The target is the ribosomal silencing factor RsfS.

Target sequence: MHIDTLKSVALDALEELKARDIAQLDVAALTDVADIMLIASGTSTRHVAALAQNVVEKAKAAGLAPRGVEGGENADWVLVDLSDVIVHVMLPEARALYDLERLWADLPSDTSLRELSITDEQASMS

Starting minibinder sequence: SKEERKEAVEAIVRAIKRAAILFLRPIYQKTMKKVLDKLNANPESSEGGRSEKREIYIGAMRGIPEKFQPIKEAVQEEVDELRALL

Predicted complex (target, then binder):
Amino acid sequence: MHIDTLKSVALDALEELKARDIAQLDVAALTDVADIMLIASGTSTRHVAALAQNVVEKAKAAGLAPRGVEGGENADWVLVDLSDVIVHVMLPEARALYDLERLWADLPSDTSLRELSITDEQASMS
Amino acid sequence: SKEERKEAVEAIVRAIKRAAILFLRPIYQKTMKKVLDKLNANPESSEGGRSEKREIYIGAMRGIPEKFQPIKEAVQEEVDELRALL
Repeated sequence: MHIDTLKSVALDALEELKARDIAQLDVAALTDVADIMLIASGTSTRHVAALAQNVVEKAKAAGLAPRGVEGGENADWVLVDLSDVIVHVMLPEARALYDLERLWADLPSDTSLRELSITDEQASMS
Repeated sequence: SKEERKEAVEAIVRAIKRAAILFLRPIYQKTMKKVLDKLNANPESSEGGRSEKREIYIGAMRGIPEKFQPIKEAVQEEVDELRALL
């Protein structure tokens, strides 16, 4: 399955159940682990579970069984492994604490080459 | 007054929660960056190795927060005690 198709399937699944604050990270140049990372927020543990399950169901319907699902019932963070796409569904508190987007933005080689340098000077004032 | 007391307690609660984030987030970020650096530096794993790297990455992402649980519980106990003063 083409990576753009798999990403679109996962995005549509998240949007269908009204995930909040969906972030798309192209990490293919930053790591070998995956090509695309999707991060989205749910409003409750039940919403997080429903979002993750819909991603699983839509991926299966499109011909790719997930390699794994991490997190369980009553989870503040569920991870769906779709091989080249990894999907994170998190409560806002967990997302703020672990700050997964920052993890990739702080990688020195790739984020330095593409980063808008003005954003660092704004953040340093707090 | 009672309302001034409530505001003071909730301000302390917010400060405690913020301090916990300021403490835990750098630990998580630094640890995960070390994991990613090791995975990215391993060139012999080009075939089949991507699946293994992904499993190591996922395991670290989920396993590190489990080590934070005692701190999270201690923070919640302090929050509960402060709010019981109201």

All complexes described here are computed models, and the binding outcomes are predicted from them rather than measured.

## Step 1: Arg54Thr

Against the target, the Arg54Thr variant is predicted to perform on par with the running best, here the starting design. On binder helix 2, arginine forms a salt bridge with target Asp81 but lies near the positive target Arg67. Threonine contacts only target Val33, so relief of repulsion may offset the lost interactions. Arginine stays.

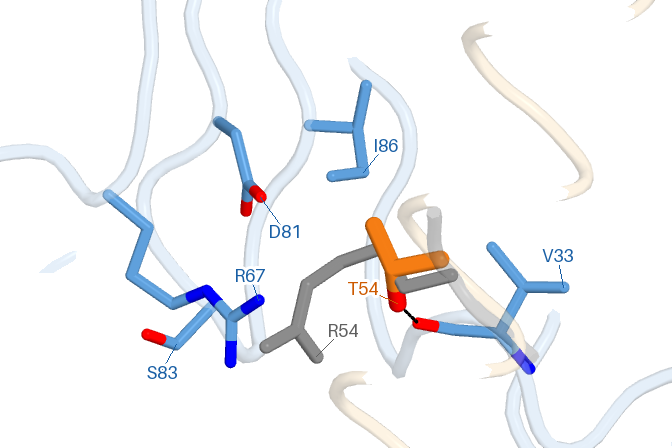
Arg54Thr, with the old side chain gray, the new one orange, and target Val33, Arg67 and Asp81 blue. Throughout, dashed lines are the polar contacts of just the one model drawn; only those that persist from model to model count as bonds in the text.

## Step 2: Leu24Met/Phe68Ser

Variant Leu24Met/Phe68Ser is modelled as a compromised binder. Binder Leu24 grazes target Leu97, while binder Phe68 rests against target Tyr98. The variant cannot be placed reliably. Lost aromatic packing is a plausible cause, but neither edit is tested alone.

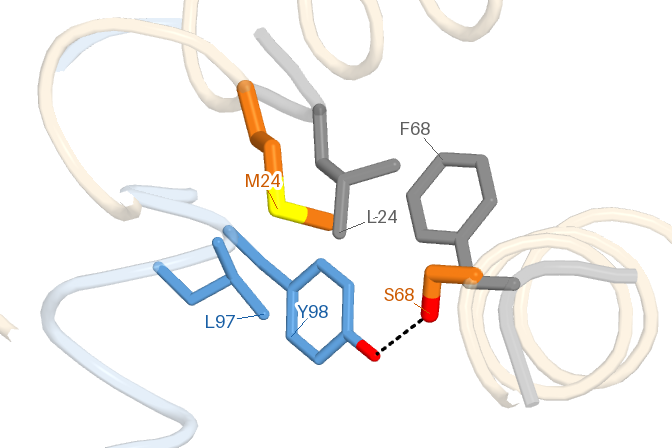
Leu24Met/Phe68Ser beside target Leu97 and Tyr98.

## Step 3: Arg50Asn

With Arg50Asn, predicted binding moves sharply downward. The helix 2 arginine pairs with target Asp35 and Asp84 and hydrogen-bonds to the backbone of target Asp32. The variant yields no dependable complex, presumably because a short, neutral side chain cannot complement these acidic loops.

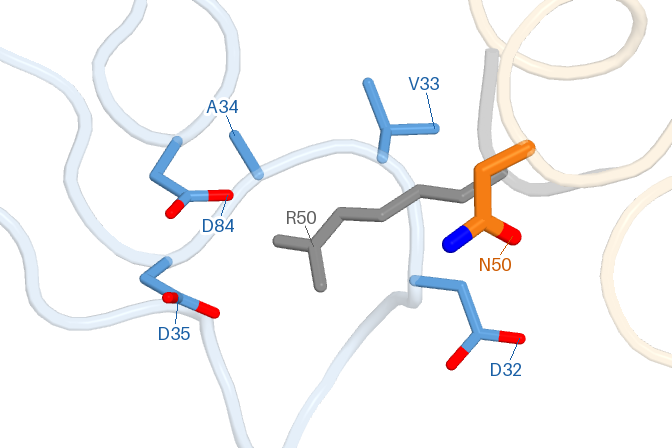
Arg50Asn near target Asp32, Asp35 and Asp84.

## Step 4: Arg25Trp/Ser51His

The Arg25Trp/Ser51His variant is predicted to perform far worse than the running best. Binder Arg25 hydrogen-bonds to the target backbone at Ala96 and Leu97, and binder Ser51 to target Arg67. Rigid rings may fail to reproduce these bonds, but the variant's placement is uncertain and the blame cannot be divided.

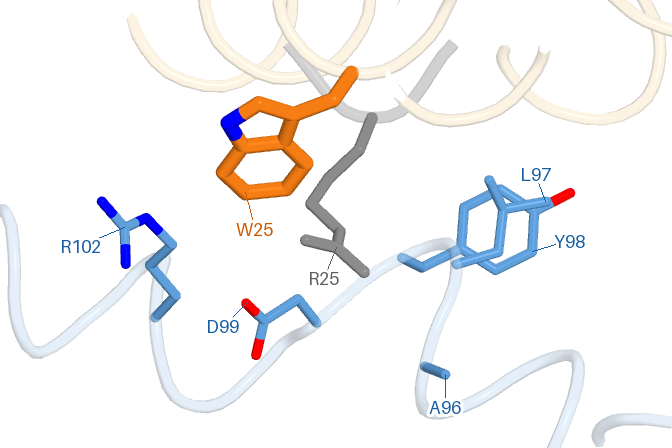
Arg25Trp, overlaid on the earlier pose, near target Ala96, Leu97 and Asp99.

## Step 5: Arg54Val/Met61Phe

Variant Arg54Val/Met61Phe is modelled as a severely compromised binder, without a reliable orientation. Binder Met61 normally fits against target Trp77, His88 and Leu100. Since position 54 tolerates threonine, which resembles valine in shape, the stiffer ring at 61 is a suspect, though an unproven one.

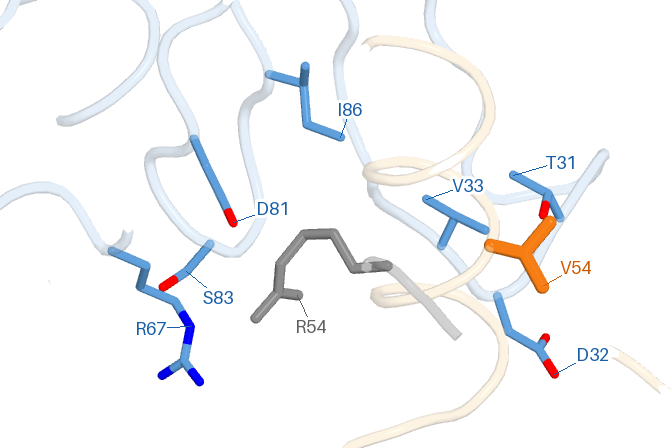
Arg54Val, overlaid on the earlier pose, near target Val33, Asp81 and Ile86.

## Step 6: Gln29Glu

Gln29Glu sends predicted binding downward. On helix 1, glutamine hydrogen-bonds to the target backbone at Tyr98, Asp99 and Leu103. Glutamate loses those bonds and brings a negative charge close to target Asp99, a likely source of repulsion.

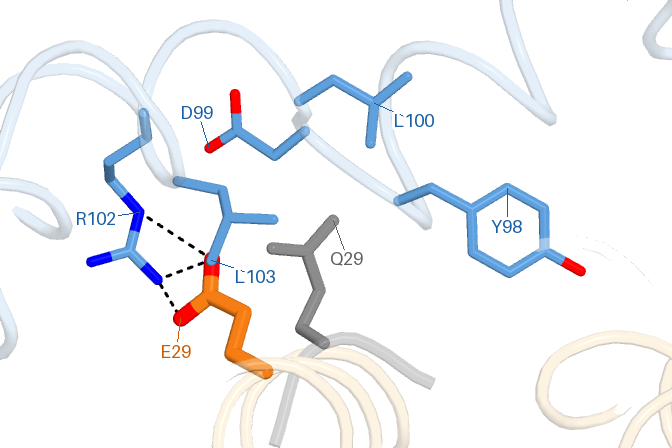
Gln29Glu beside target Tyr98, Asp99 and Leu103.

## Step 7: Lys33Met

The Lys33Met variant is expected to perform on par with the running best. The helix 1 lysine only brushes target Leu103, whereas methionine packs against it. This extra nonpolar contact apparently adds little, and lysine is retained.

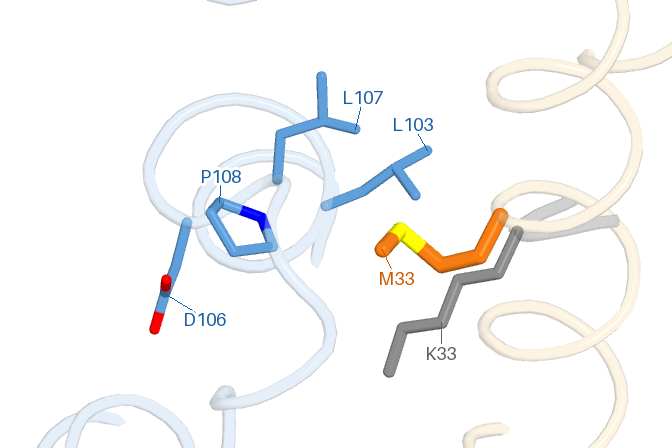
Lys33Met near target Leu103 and Asp106.

## Step 8: Gln29Leu

Variant Gln29Leu is modelled as a binder equivalent to the running best and is not kept. Leucine exchanges glutamine's hydrogen bonds for packing against target Asp99, Arg102 and Leu103. The bonds therefore seem replaceable, suggesting that glutamate's charge is the main problem in step 6.

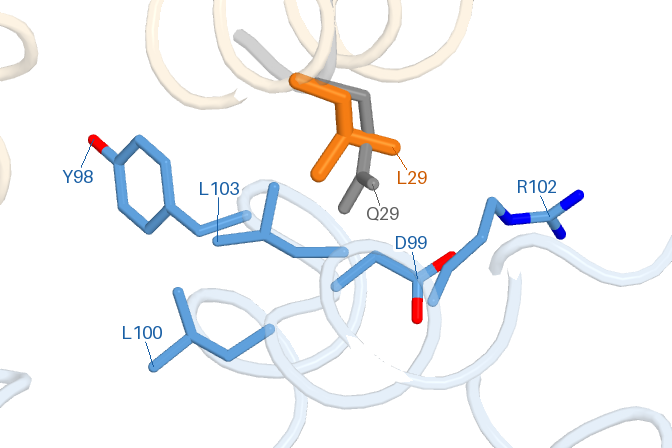
Gln29Leu beside target Asp99, Arg102 and Leu103.

## Step 9: Pro65Asp

With Pro65Asp, predicted binding moves upward, and the variant becomes the running best. Proline, in helix 2, touches target Tyr98. Aspartate keeps that contact, adds a hydrogen bond to the tyrosine and reaches target Trp77. Elsewhere, binder Lys17 gains a salt bridge with target Glu93. These gains, perhaps helped by removing a proline from a helix, seem to outweigh the like charge of nearby target Asp76.

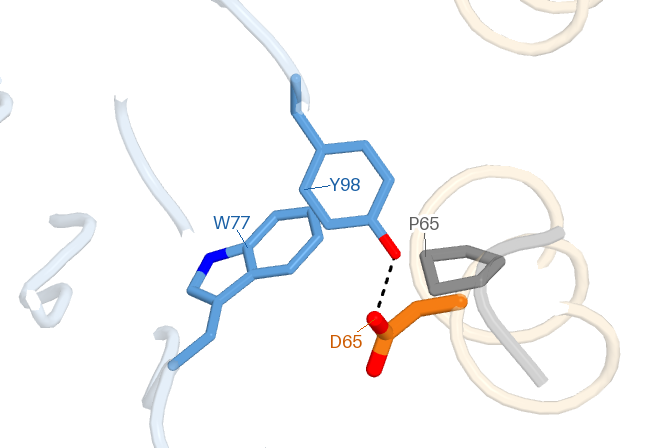
Pro65Asp beside target Trp77 and Tyr98.

## Step 10: Tyr28Phe

The Tyr28Phe variant is predicted to perform better than the running best and is carried forward. Either ring on helix 1 lies against target Trp77, Tyr98 and Leu100, so these contacts do not explain the gain. This largely nonpolar patch may prefer a ring with no hydroxyl to desolvate.

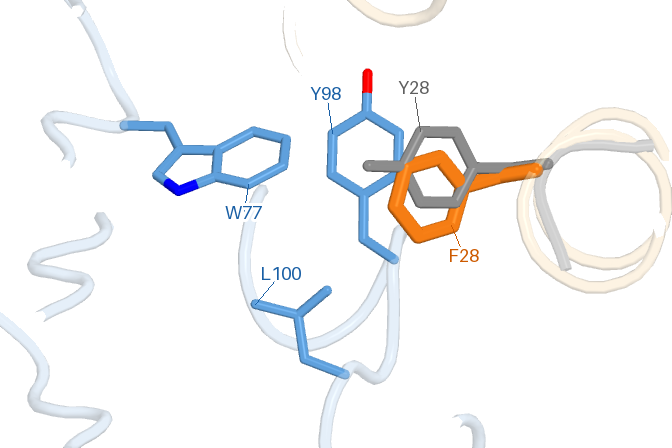
Tyr28Phe among target Trp77, Tyr98 and Leu100.

## Step 11: Lys53Trp

Variant Lys53Trp is modelled as a weaker binder. The helix 2 lysine forms a salt bridge with target Asp32, while tryptophan merely leans on it. Bulk appears to be a poor substitute for complementary charge at this loop.

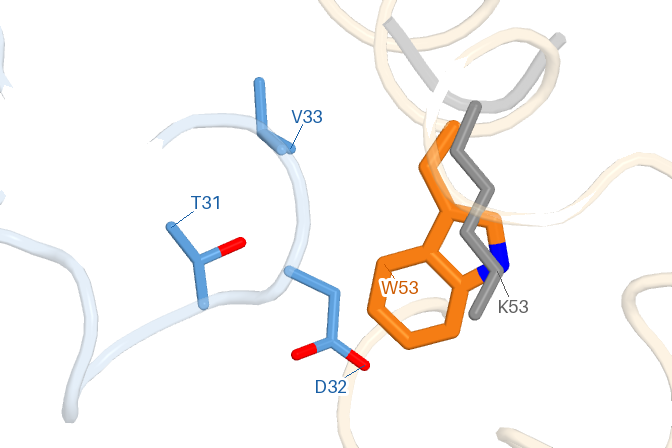
Lys53Trp near target Thr31, Asp32 and Val33.

## Step 12: Arg50Trp

Arg50Trp sends predicted binding steeply downward. The salt bridges to target Asp35 and Asp84 disappear and the binder shifts, leaving tryptophan against target Glu70, Gly71 and Trp77. Together with step 3, this suggests that the arginine holds the binder in register.

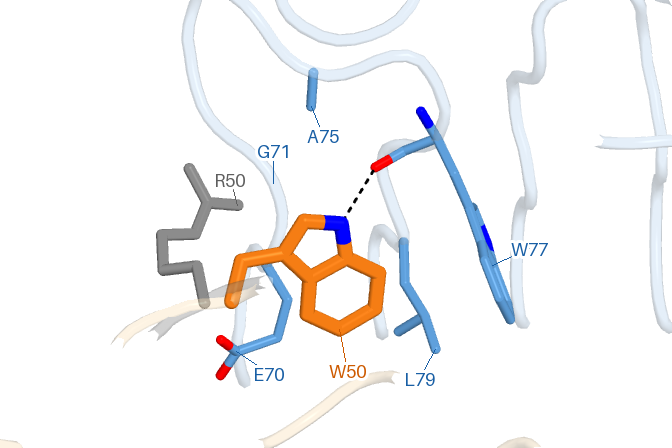
Arg50Trp near target Glu70, Gly71 and Trp77, with the old binder overlaid on the new pose.

## Step 13: Glu44His/Arg54Trp

The Glu44His/Arg54Trp variant is predicted to perform far worse than the running best. Binder loop position 44 loses its backbone hydrogen bond to target Asp32. Tryptophan at 54 still meets target Asp81 and Ile86, but gives up the salt bridge and the contacts with target Val33 and Ser83. Either edit could contribute.

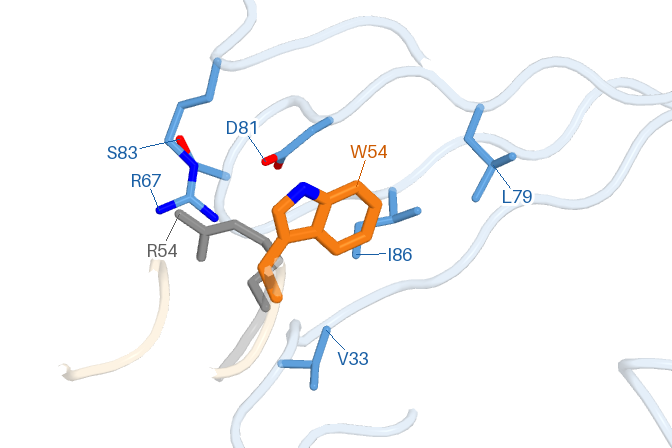
Arg54Trp near target Val33, Asp81, Ser83 and Ile86.

## Step 14: Arg54Asn/Lys72His

Variant Arg54Asn/Lys72His is modelled as a much poorer binder. Asparagine hydrogen-bonds to target Val33, Asp81 and Ser83 but cannot form arginine's salt bridge. Histidine forfeits lysine's pairing with target Asp76 and only skims target Leu97. Removing positive charge at both sites may be too costly on this acidic surface.

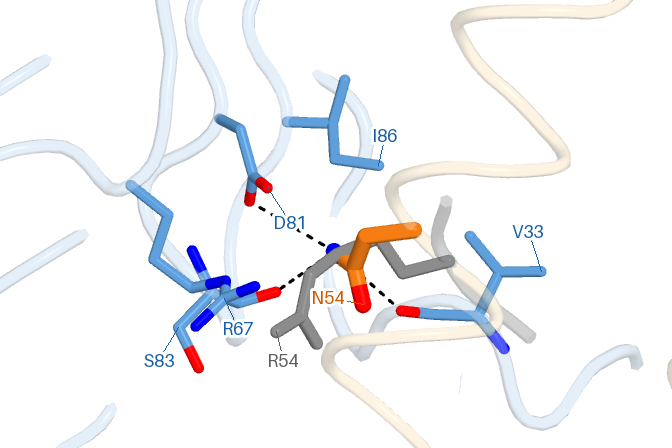
Arg54Asn beside target Val33, Asp81 and Ser83.

## Step 15: Ile58Tyr

With Ile58Tyr, predicted binding moves downward. The helix 2 isoleucine sits on target strand residues Glu70, Leu79 and Asp81. Tyrosine also reaches target Ile86 and hydrogen-bonds to target Asp81, so its contacts do not account for the decline. Its bulk may disturb binder Arg54 and Arg62, whose interactions change.

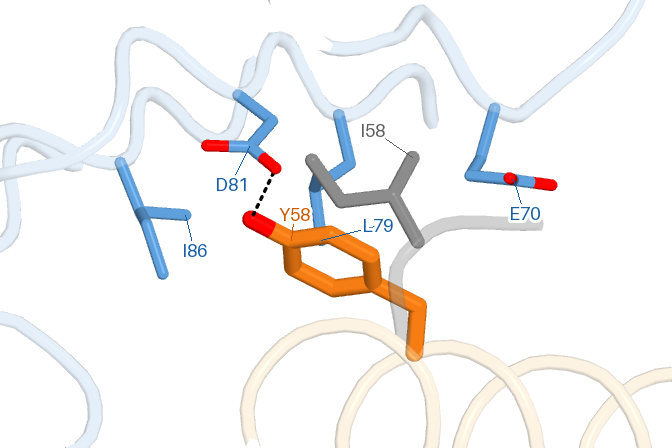
Ile58Tyr over target Glu70, Leu79, Asp81 and Ile86.

## Step 16: Ser51Arg/Tyr57Phe

The Ser51Arg/Tyr57Phe variant is predicted to perform better than the running best, and both helix 2 edits are kept. Phenylalanine retains tyrosine's packing against target Val33, Met37 and Trp104, while contact with target Ile86 passes to binder Ile58. Arginine replaces serine's hydrogen bond to target Arg67 with a seemingly unfavorable like charge. A less polar ring on a hydrophobic patch could explain the gain, but neither edit can be credited separately.

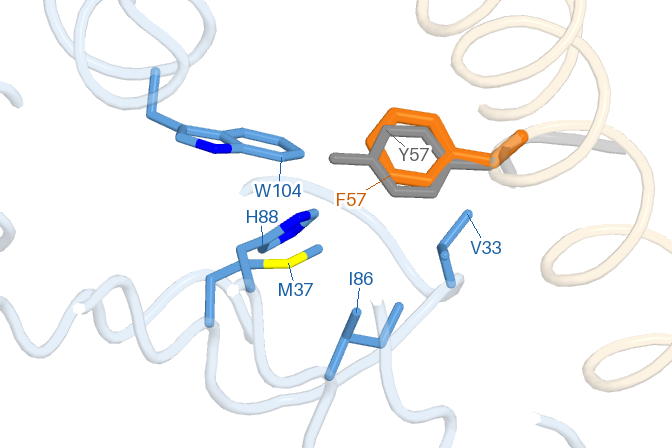
Tyr57Phe among target Val33, Met37, Ile86 and Trp104.

## Step 17: Glu44Lys

Variant Glu44Lys is modelled as equivalent to the running best and is not adopted. The binder loop's backbone hydrogen bond to target Asp32 gives way to a glancing contact. That bond seems dispensable, which points tentatively to Arg54Trp as the costlier edit in step 13.

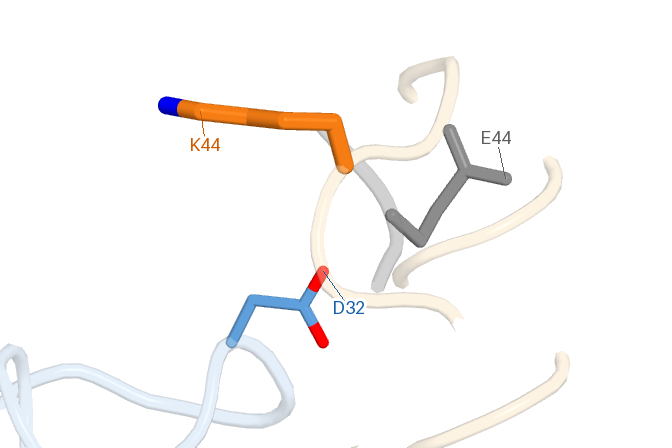
Glu44Lys beside target Asp32.

## Step 18: Lys33His/Arg50Tyr

Lys33His/Arg50Tyr sends predicted binding downward. Histidine keeps lysine's contact with target Leu103, bonds to its backbone and touches target Asp106. Tyrosine rests on target Asp32 but lacks arginine's salt bridges to target Asp35 and Asp84. The single edits at position 50 make that loss the likelier cause.

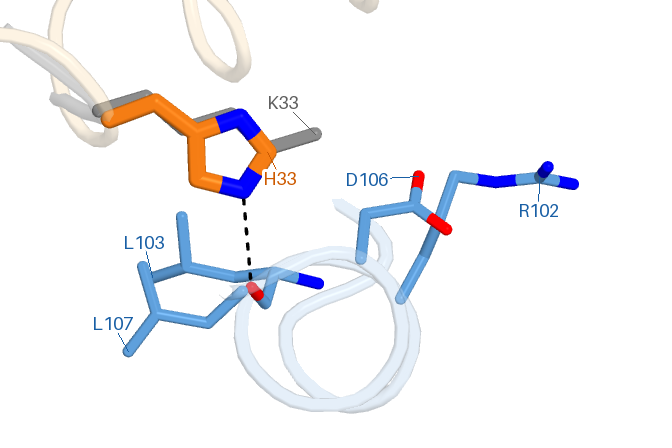
Lys33His near target Leu103 and Asp106.

## The design and its interface

The best design overall carries Tyr28Phe/Ser51Arg/Tyr57Phe/Pro65Asp and is predicted to bind far better than the start.

Final sequence: SKEERKEAVEAIVRAIKRAAILFLRPIFQKTMKKVLDKLNANPESSEGGRREKREIFIGAMRGIDEKFQPIKEAVQEEVDELRALL

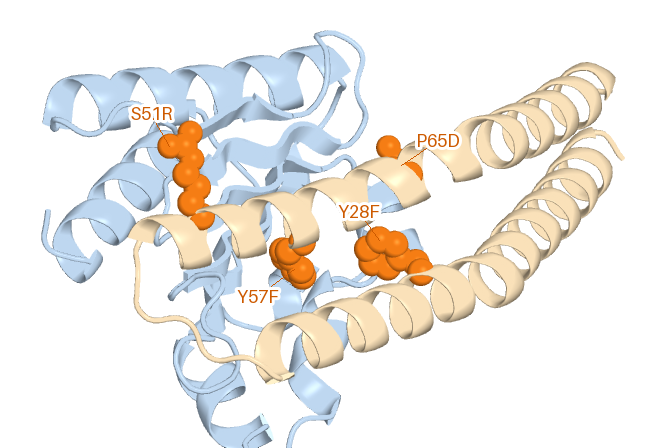
The final complex, with the target pale blue, the binder pale orange and the side chains that differ from the start as orange spheres.

The predictions favor positive side chains facing the target's acidic loops, above all binder Arg50 against target Asp35 and Asp84, supported by binder Lys53 against target Asp32. On the hydrophobic patches, they favor phenylalanine at binder position 28 and, in combination with Arg51, at 57. Binder position 65 does better with a hydrogen-bonding aspartate than with proline, and 58 with isoleucine than with tyrosine.

Binder Leu24, Arg25, Met61, Phe68 and Lys72 are prudent to keep, although the evidence comes only from paired edits. There is latitude for leucine at 29, methionine at 33, lysine at 44 and threonine at 54, but the other replacements at 54 all occur in pairs predicted to bind far worse. The clearest things the predictions disfavor are a negative charge at binder position 29, a bulky ring at 58, and loss of the positive charge at 50 or 53.